Target, Csn2: MKLSYSTHKPFEIEDGKINVVATDNQVVYRDLILGLKGQSDLLKVFDDDLNFTEINKSFDWAGDLMIQQDINKKYMPIILKKLFTTMPDQQRNRIHEATTSLDNAIQESLYLADLPVKVTYDFDLKKALKFTDTHLNQQTLDDPYDIIKTIIKIHKMCELKSCLAICNVAHYMVADQVKGLSEFLQDVIQPILLIEFTDMKQASFYSDCNFYYIDRDFVDWY
Starting binder: SEEEYEIKKLENEIRQIAFEAYNEVREEEGKPPLKTFNPDAEELEKALDKLIEKAKEEGEEALKELYEEGKEDKEEFLEYLKELL

Structure prediction before any mutation:
Amino acid sequence: MKLSYSTHKPFEIEDGKINVVATDNQVVYRDLILGLKGQSDLLKVFDDDLNFTEINKSFDWAGDLMIQQDINKKYMPIILKKLFTTMPDQQRNRIHEATTSLDNAIQESLYLADLPVKVTYDFDLKKALKFTDTHLNQQTLDDPYDIIKTIIKIHKMCELKSCLAICNVAHYMVADQVKGLSEFLQDVIQPILLIEFTDMKQASFYSDCNFYYIDRDFVDWY
Amino acid sequence: SEEEYEIKKLENEIRQIAFEAYNEVREEEGKPPLKTFNPDAEELEKALDKLIEKAKEEGEEALKELYEEGKEDKEEFLEYLKELL
Repeated sequence: MKLSYSTHKPFEIEDGKINVVATDNQVVYRDLILGLKGQSDLLKVFDDDLNFTEINKSFDWAGDLMIQQDINKKYMPIILKKLFTTMPDQQRNRIHEATTSLDNAIQESLYLADLPVKVTYDFDLKKALKFTDTHLNQQTLDDPYDIIKTIIKIHKMCELKSCLAICNVAHYMVADQVKGLSEFLQDVIQPILLIEFTDMKQASFYSDCNFYYIDRDFVDWY
Repeated sequence: SEEEYEIKKLENEIRQIAFEAYNEVREEEGKPPLKTFNPDAEELEKALDKLIEKAKEEGEEALKELYEEGKEDKEEFLEYLKELL
């Protein structure tokens, strides 16, 4: 998959890699962010066969993970949809039996109240999963390294074809974590796109990444 | 290095000239200007990249000459690139 920005040489987004587009040019940085948000036509995505793909289908823009993301709101609907469509009949039946028992317990209590009320039993697996307030483990949401790995696991498990796109990772992670992330991505054969506001002096931090740099004069260093 | 920077800067300026020339032709044809080379002008970009790489092998002076020729006559430069397709 290739990402095109204005007149610059395309960025190649490689599976199993951290793909970094870095700049210390405020205009370039803003253009990249707005393009990934779908708010600019300066970014275009295409494959090896030159087929155009929409930005919002090619990239899962999650932004700055420590500032702007409610990961549960973003990903739980996707997880629940996958669970609903892939749950084996045996597990569906176990949940159905549990909800029937719950319904019976409620009916028993209402019967004792001597009121003209009735419970209408209507098994709905989607409602049952929502009733339990199913959500991501909060302990995985404190560390940006763990957040990224969790999102990549969600992409893998839910068979999402989009590339996770995030920014400002160097603000929160150290070089050893970036190396560990690179190894993890290679193992699961998943890409990420990082948008970083930095300069060429920091290139060693990204030594395990595909590193694309555009300088303050709009010059390509890749 | 300073030499490496100057070469990359010339590359970028040459690409900008070719893109501007391509958009001028599109405007004359009643088409909206492109915002990106890829994917809509990829063949032109490939021809341009081959020409730039050839000039870089010959040295910085050849690249400067390519820039000045393209800057002086964008229409002629674009026609030359189309012949390389």

The target is Csn2, a type II-A CRISPR-associated protein from Lactobacillaceae, which takes part in acquiring new spacers. The binder is an 85-residue minibinder. Everything here is computed: a structure prediction model's view of the interface, not an assay, decides how each candidate fares.

The site on Csn2 is a patch of strands and loops. It mixes lysines (K2, K9, K44), acids (D41, D215, D217, D220) and exposed hydrophobic or aromatic residues (L42, F46, L50, F52, V219, W221). The binder offers helix 1, a loop around residues 35 to 40, and the start of helix 2. At the outset the model cannot settle on how the starting binder docks, so its contacts can't be read reliably.

## N38G

In simulations of the complex with Csn2, the N38G variant is predicted to bind as favorably as the incumbent, here the starting binder. The edit trims a polar loop side chain to nothing. Neither version docks with confidence, so the contacts offer no explanation. The starting binder remains the incumbent.

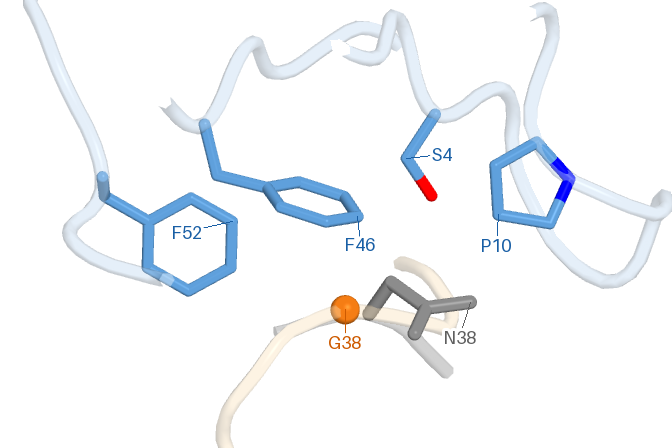
N38G close up, with the old side chain in gray, the new one in orange and target residues S4, P10, F46 and F52 in blue. Each close-up shows one of several predicted models, with close polar atoms joined by dashes; the text counts only contacts that most of the models share.

## Y5N, K9Q and Q16R

The way I see it, Y5N with K9Q and Q16R is a predicted loss for binding. All three positions lie on helix 1: an aromatic ring becomes a small amide, a lysine loses its charge, and a glutamine gains one. With no trustworthy pose before or after, the loss can't be assigned to any one of them. The candidate is dropped.

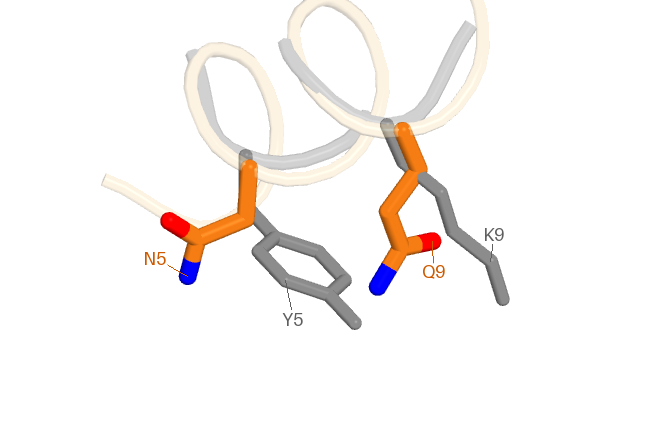
Y5N and K9Q close up, the old binder laid onto the new pose, with no target residue near enough to be drawn.

## K9Q

Here's my read on K9Q: probably a loss in predicted affinity. On its own, this helix 1 edit swaps a positive side chain for a neutral polar one, and that is enough to rank below the incumbent. Loss of charge may matter, but the docking is too uncertain to show which contact suffers. The incumbent is unchanged.

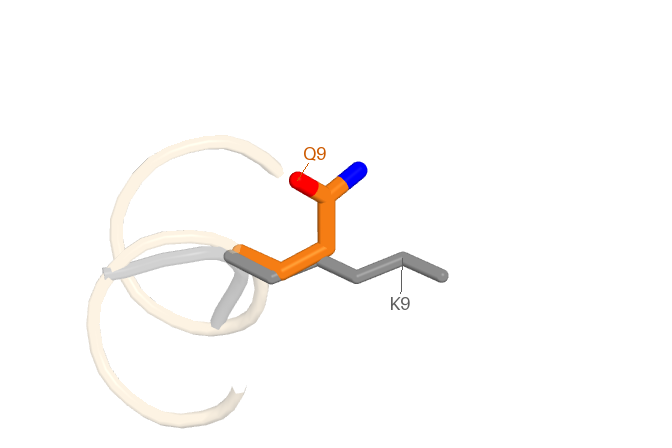
K9Q close up, the old binder laid onto the new pose, with no target residue near enough to be drawn.

## E45R

In simulations of the complex, the E45R variant is predicted to bind less favorably than the incumbent. E45 sits on helix 2, and the edit reverses its charge from negative to positive. Neither pose is dependable, so the contacts leave the reason open. The edit is not kept.

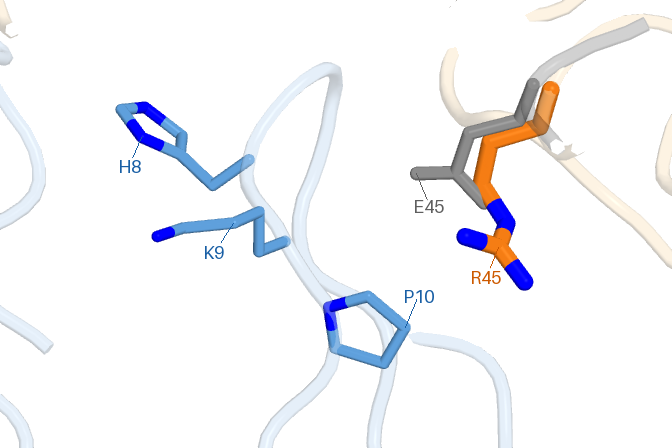
E45R close up, with target residues H8, K9 and P10.

## Y5H, F37Y and E42T

The way I see it, Y5H with F37Y and E42T is a predicted non-event for binding. The first two edits, on helix 1 and in the loop, exchange one aromatic ring for another; the third shortens an acidic helix 2 side chain to a neutral one. The net effect is flat, though individual effects could be canceling. No reliable contacts help here, and the incumbent stays.

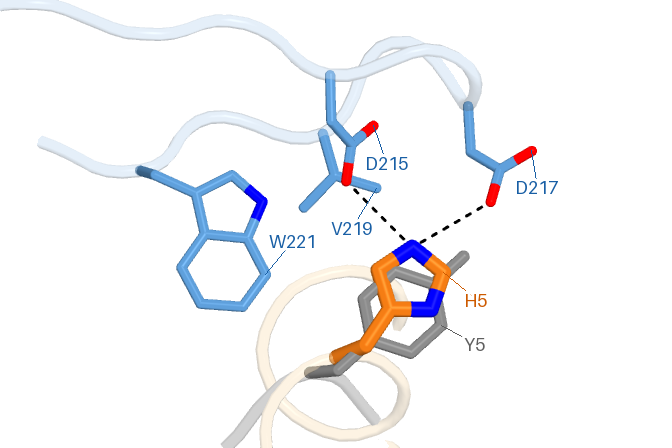
Y5H close up, with target residues D215, D217, V219 and W221.

## P39I

Here's my read on P39I: probably a loss in predicted affinity. This loop edit replaces a rigid proline with a bulkier, more flexible isoleucine. Both are nonpolar, so greasiness alone is unlikely to be the issue, but without a confident pose the contacts can't say what is. The incumbent holds.

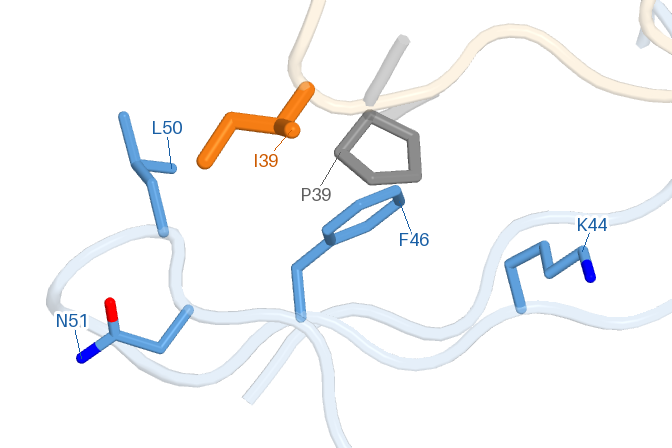
P39I close up, with target residues K44, F46, L50 and N51.

## K9I

In simulations of the complex, the K9I variant is predicted to bind less favorably than the incumbent. Like K9Q, it removes the positive charge from this helix 1 position, this time for a hydrophobic side chain. That both fall short suggests the lysine's charge is useful, although no dependable contact shows how. The edit is set aside.

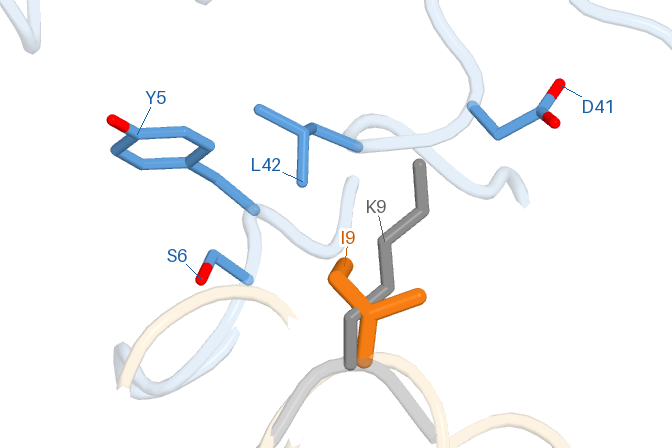
K9I close up, the old binder laid onto the new pose, with target residues Y5, S6, D41 and L42.

## K8R

The way I see it, K8R is a predicted gain for binding. This helix 1 edit keeps the positive charge but changes the side chain that carries it. The incumbent's K8 had no readable contacts; R8 now hydrogen-bonds to the backbone of target D220 and lies against W221, despite sitting near the like-charged target K9. Arginine's broad, flat end probably suits this pairing of polar backbone and aromatic ring. K8R is carried forward.

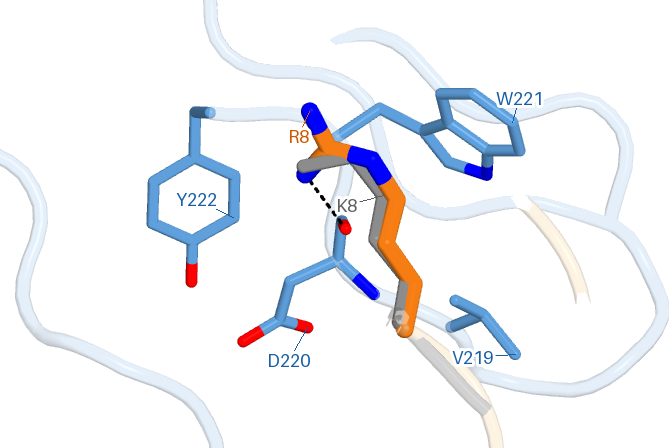
K8R close up, with target residues V219, D220, W221 and Y222.

## E4D, F37M and E45K

Here's my read on E4D with F37M and E45K: probably a large loss in predicted affinity. In the incumbent, E4 on helix 1 rests on target W221, loop F37 covers T7 and pairs backbone to backbone with S6, and E45 on helix 2 only grazes H8, K9 and P10. The candidate has no confident pose, so all of these are lost from view. E45K places a positive charge near the target's K9, which may hurt, but the edits can't be separated. The incumbent stands.

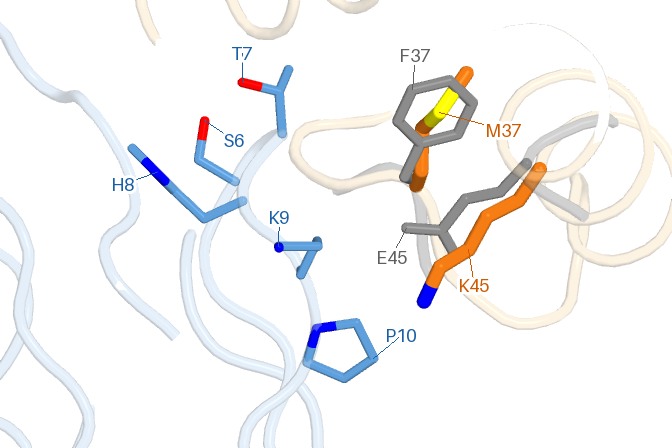
F37M and E45K close up, the variant laid onto the earlier pose, with target residues S6, T7, H8, K9 and P10.

## E42Y

In simulations of the complex, the E42Y variant is predicted to bind about as favorably as the incumbent. On helix 2, E42 touches only L50; Y42 reaches K2, F46 and L50 and hydrogen-bonds to K2. Elsewhere, though, R15 gives up its hydrogen bond to the backbone of T7, P39 leaves K44, and D40 loses a salt bridge with K44. Those losses may offset the new aromatic contacts. The edit is not adopted.

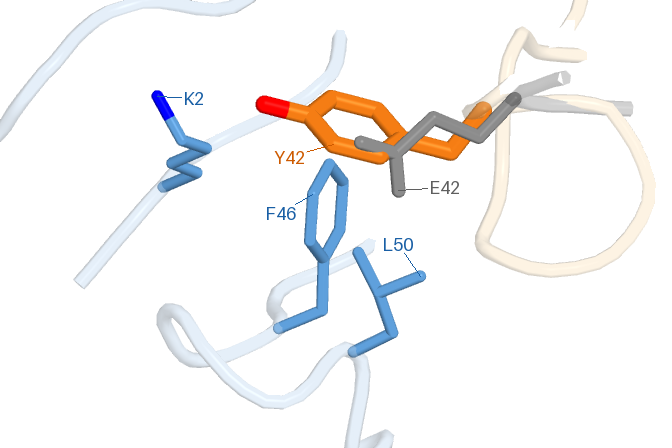
E42Y close up, with target residues K2, F46 and L50.

## Y5E

The way I see it, Y5E is a large predicted loss for binding. In the incumbent, Y5 on helix 1 hydrogen-bonds to target D217 and packs against W221. Glutamate has no ring to offer the tryptophan, and its negative charge would probably be repelled by D217. The docking is no longer confident, and the incumbent remains.

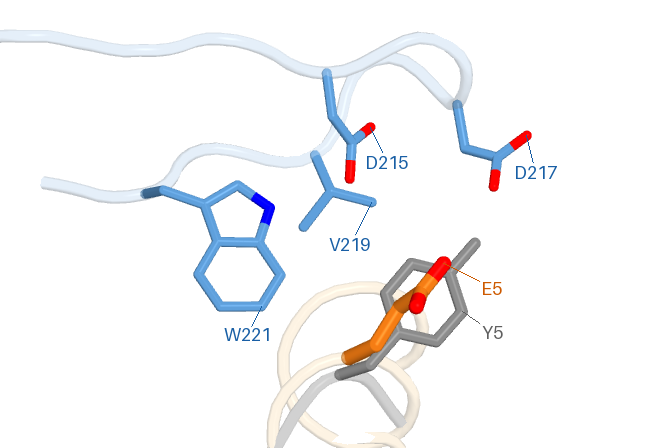
Y5E close up, the variant laid onto the earlier pose, with target residues D215, D217, V219 and W221.

## Y5N

Here's my read on Y5N: probably a large loss in predicted affinity. The same D217 and W221 contacts are at stake, but asparagine is neutral. Since it fares far worse too, charge repulsion can't be the whole story; the missing aromatic ring is the likelier common cause. Confidence in the pose goes again, and the edit is rejected.

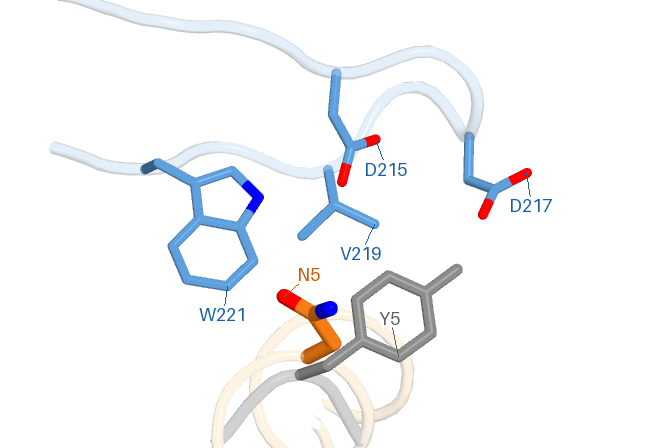
Y5N close up, the variant laid onto the earlier pose, with target residues D215, D217, V219 and W221.

## N12K

In simulations of the complex, the N12K variant is predicted to bind far less favorably than the incumbent. N12, on helix 1, uses its side chain to hydrogen-bond to the backbone of F218. Lysine is longer and charged, and probably a poor substitute in that spot; no reliable contact replaces the old one. The incumbent keeps N12.

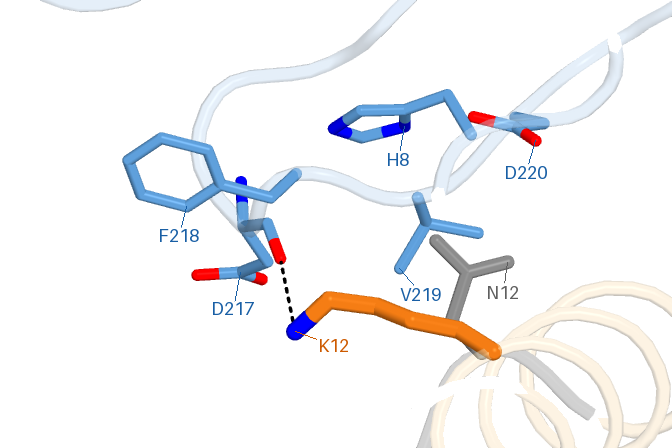
N12K close up, with target residues H8, D217, F218, V219 and D220.

## T36N, E42Y and E45Y

The way I see it, T36N with E42Y and E45Y is a large predicted gain for binding. In the loop, T36 touches S6 and L42, while N36 reaches S4, S6 and K44 and hydrogen-bonds to the backbone of D41 and L42. On helix 2, Y42 extends from L50 to K2 and F46, and Y45 turns a glancing touch into packing on K9 and P10. R15 also gains a salt bridge with D220. E42Y alone was flat, so the gain probably needs T36N, E45Y or the combination. All three edits are carried forward.

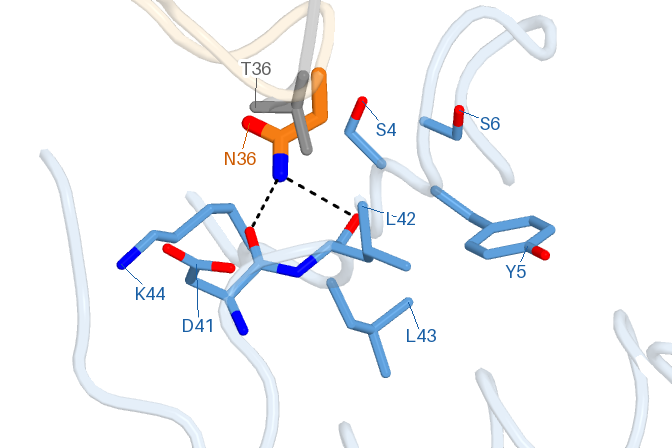
T36N close up, with target residues S4, Y5, S6, D41, L42, L43 and K44.

## N38G, on the new incumbent

Here's my read on N38G: probably a gain in predicted affinity. N38 packs on K44 and F52, whereas G38 only brushes S4, K44 and F46. Around it, N36 picks up a hydrogen bond to S4 but loses one to the backbone of D41, Q16 meets T7, and Y42 adds P10. The smaller residue may let its neighbors settle better, though the contact changes are mixed and the same edit was flat on the starting binder. It is kept this time.

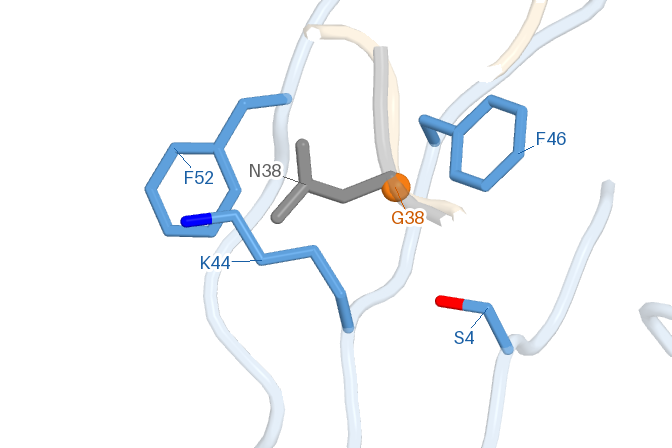
N38G close up, with target residues S4, K44, F46 and F52.

## Y42L

In simulations of the complex, the Y42L variant is predicted to bind far less favorably than the incumbent. Y42 spans K2, P10, F46 and L50; L42 holds on to L50 alone. Leucine is hydrophobic but smaller and has no aromatic ring, so it probably covers too little of this patch. The incumbent keeps its tyrosine.

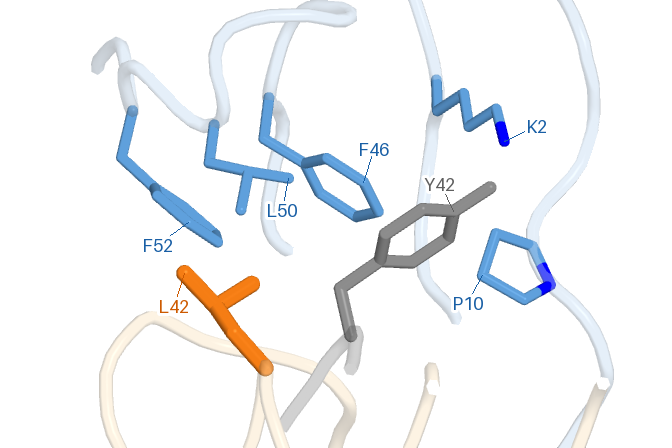
Y42L close up, with target residues K2, P10, F46, L50 and F52.

## D49E

The way I see it, D49E is a predicted non-event for binding. This helix 2 position makes no lasting contact with the target in either version, and the edit preserves the negative charge. A flat result is what one would expect. The incumbent is unchanged.

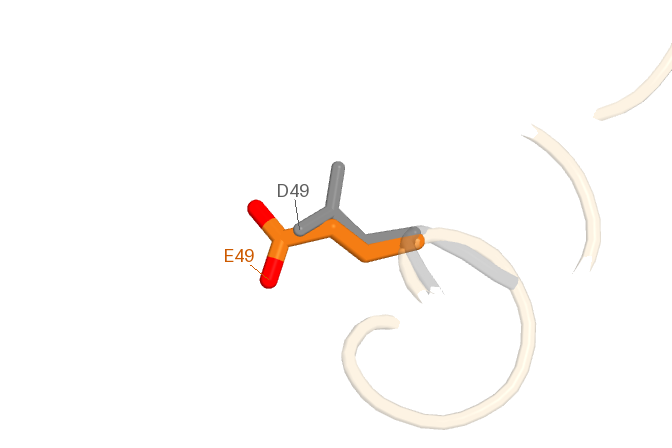
D49E close up, with no target residue near enough to be drawn.

## E4L, E11S and N36V

Here's my read on E4L with E11S and N36V: probably a large loss in predicted affinity. On helix 1, E4 gives up its contact with W221, while E11 touches nothing before or after. In the loop, V36 still packs on S6, L42 and K44 but forfeits the hydrogen bonds N36 makes to S4 and to the backbone of L42. Valine's side chain cannot form such bonds, a plausible contributor, but the edits were not tested apart. The incumbent survives.

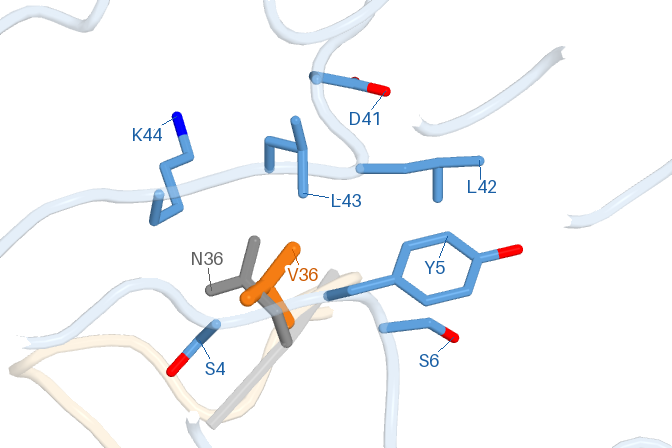
N36V close up, with target residues S4, Y5, S6, D41, L42, L43 and K44.

## The best design and what this site wants

The overall best is the starting binder with K8R, T36N, N38G, E42Y and E45Y. It is predicted to be far better than the start, and it docks with confidence.

Final binder: SEEEYEIRKLENEIRQIAFEAYNEVREEEGKPPLKNFGPDAYELYKALDKLIEKAKEEGEEALKELYEEGKEDKEEFLEYLKELL

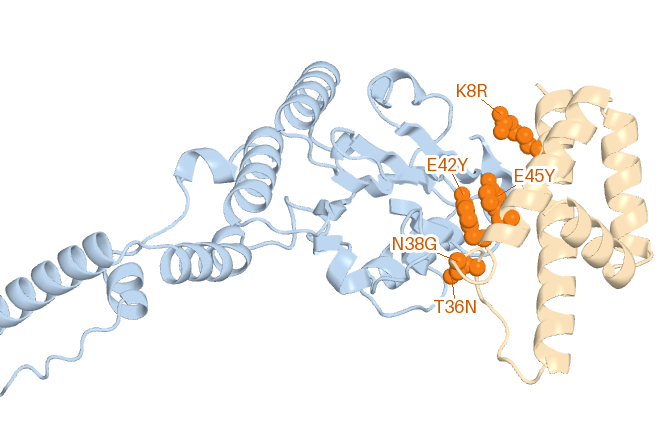
The whole final complex, with the target in pale blue, the binder in pale orange, and side chains that differ from the start as orange spheres.

On helix 1, the predictions favor an aromatic ring at binder position 5, against target W221 and D217; tyrosine serves well, and glutamate or asparagine is best avoided. They favor arginine at 8, for W221 and the backbone of D220, and asparagine at 12, for the backbone of F218. Position 9 seems to want its lysine, since neither a neutral polar nor a hydrophobic replacement holds up. R15 complements D220.

In the loop, K35 pairs with target D41, and a small hydrogen-bonding side chain at 36 looks favorable, though N36 was only tested alongside other edits. P39 is better left alone than made isoleucine. Glycine at 38 helps only in the later background.

On helix 2, a large aromatic at 42 suits the patch of K2, P10, F46 and L50, and leucine is too little. At 45, tyrosine over K9 and P10 looks promising, with its share of the gain unproven; positive charge there is best avoided, given the target's own lysine. Position 49 lies outside the interface, so conservative changes there should matter little.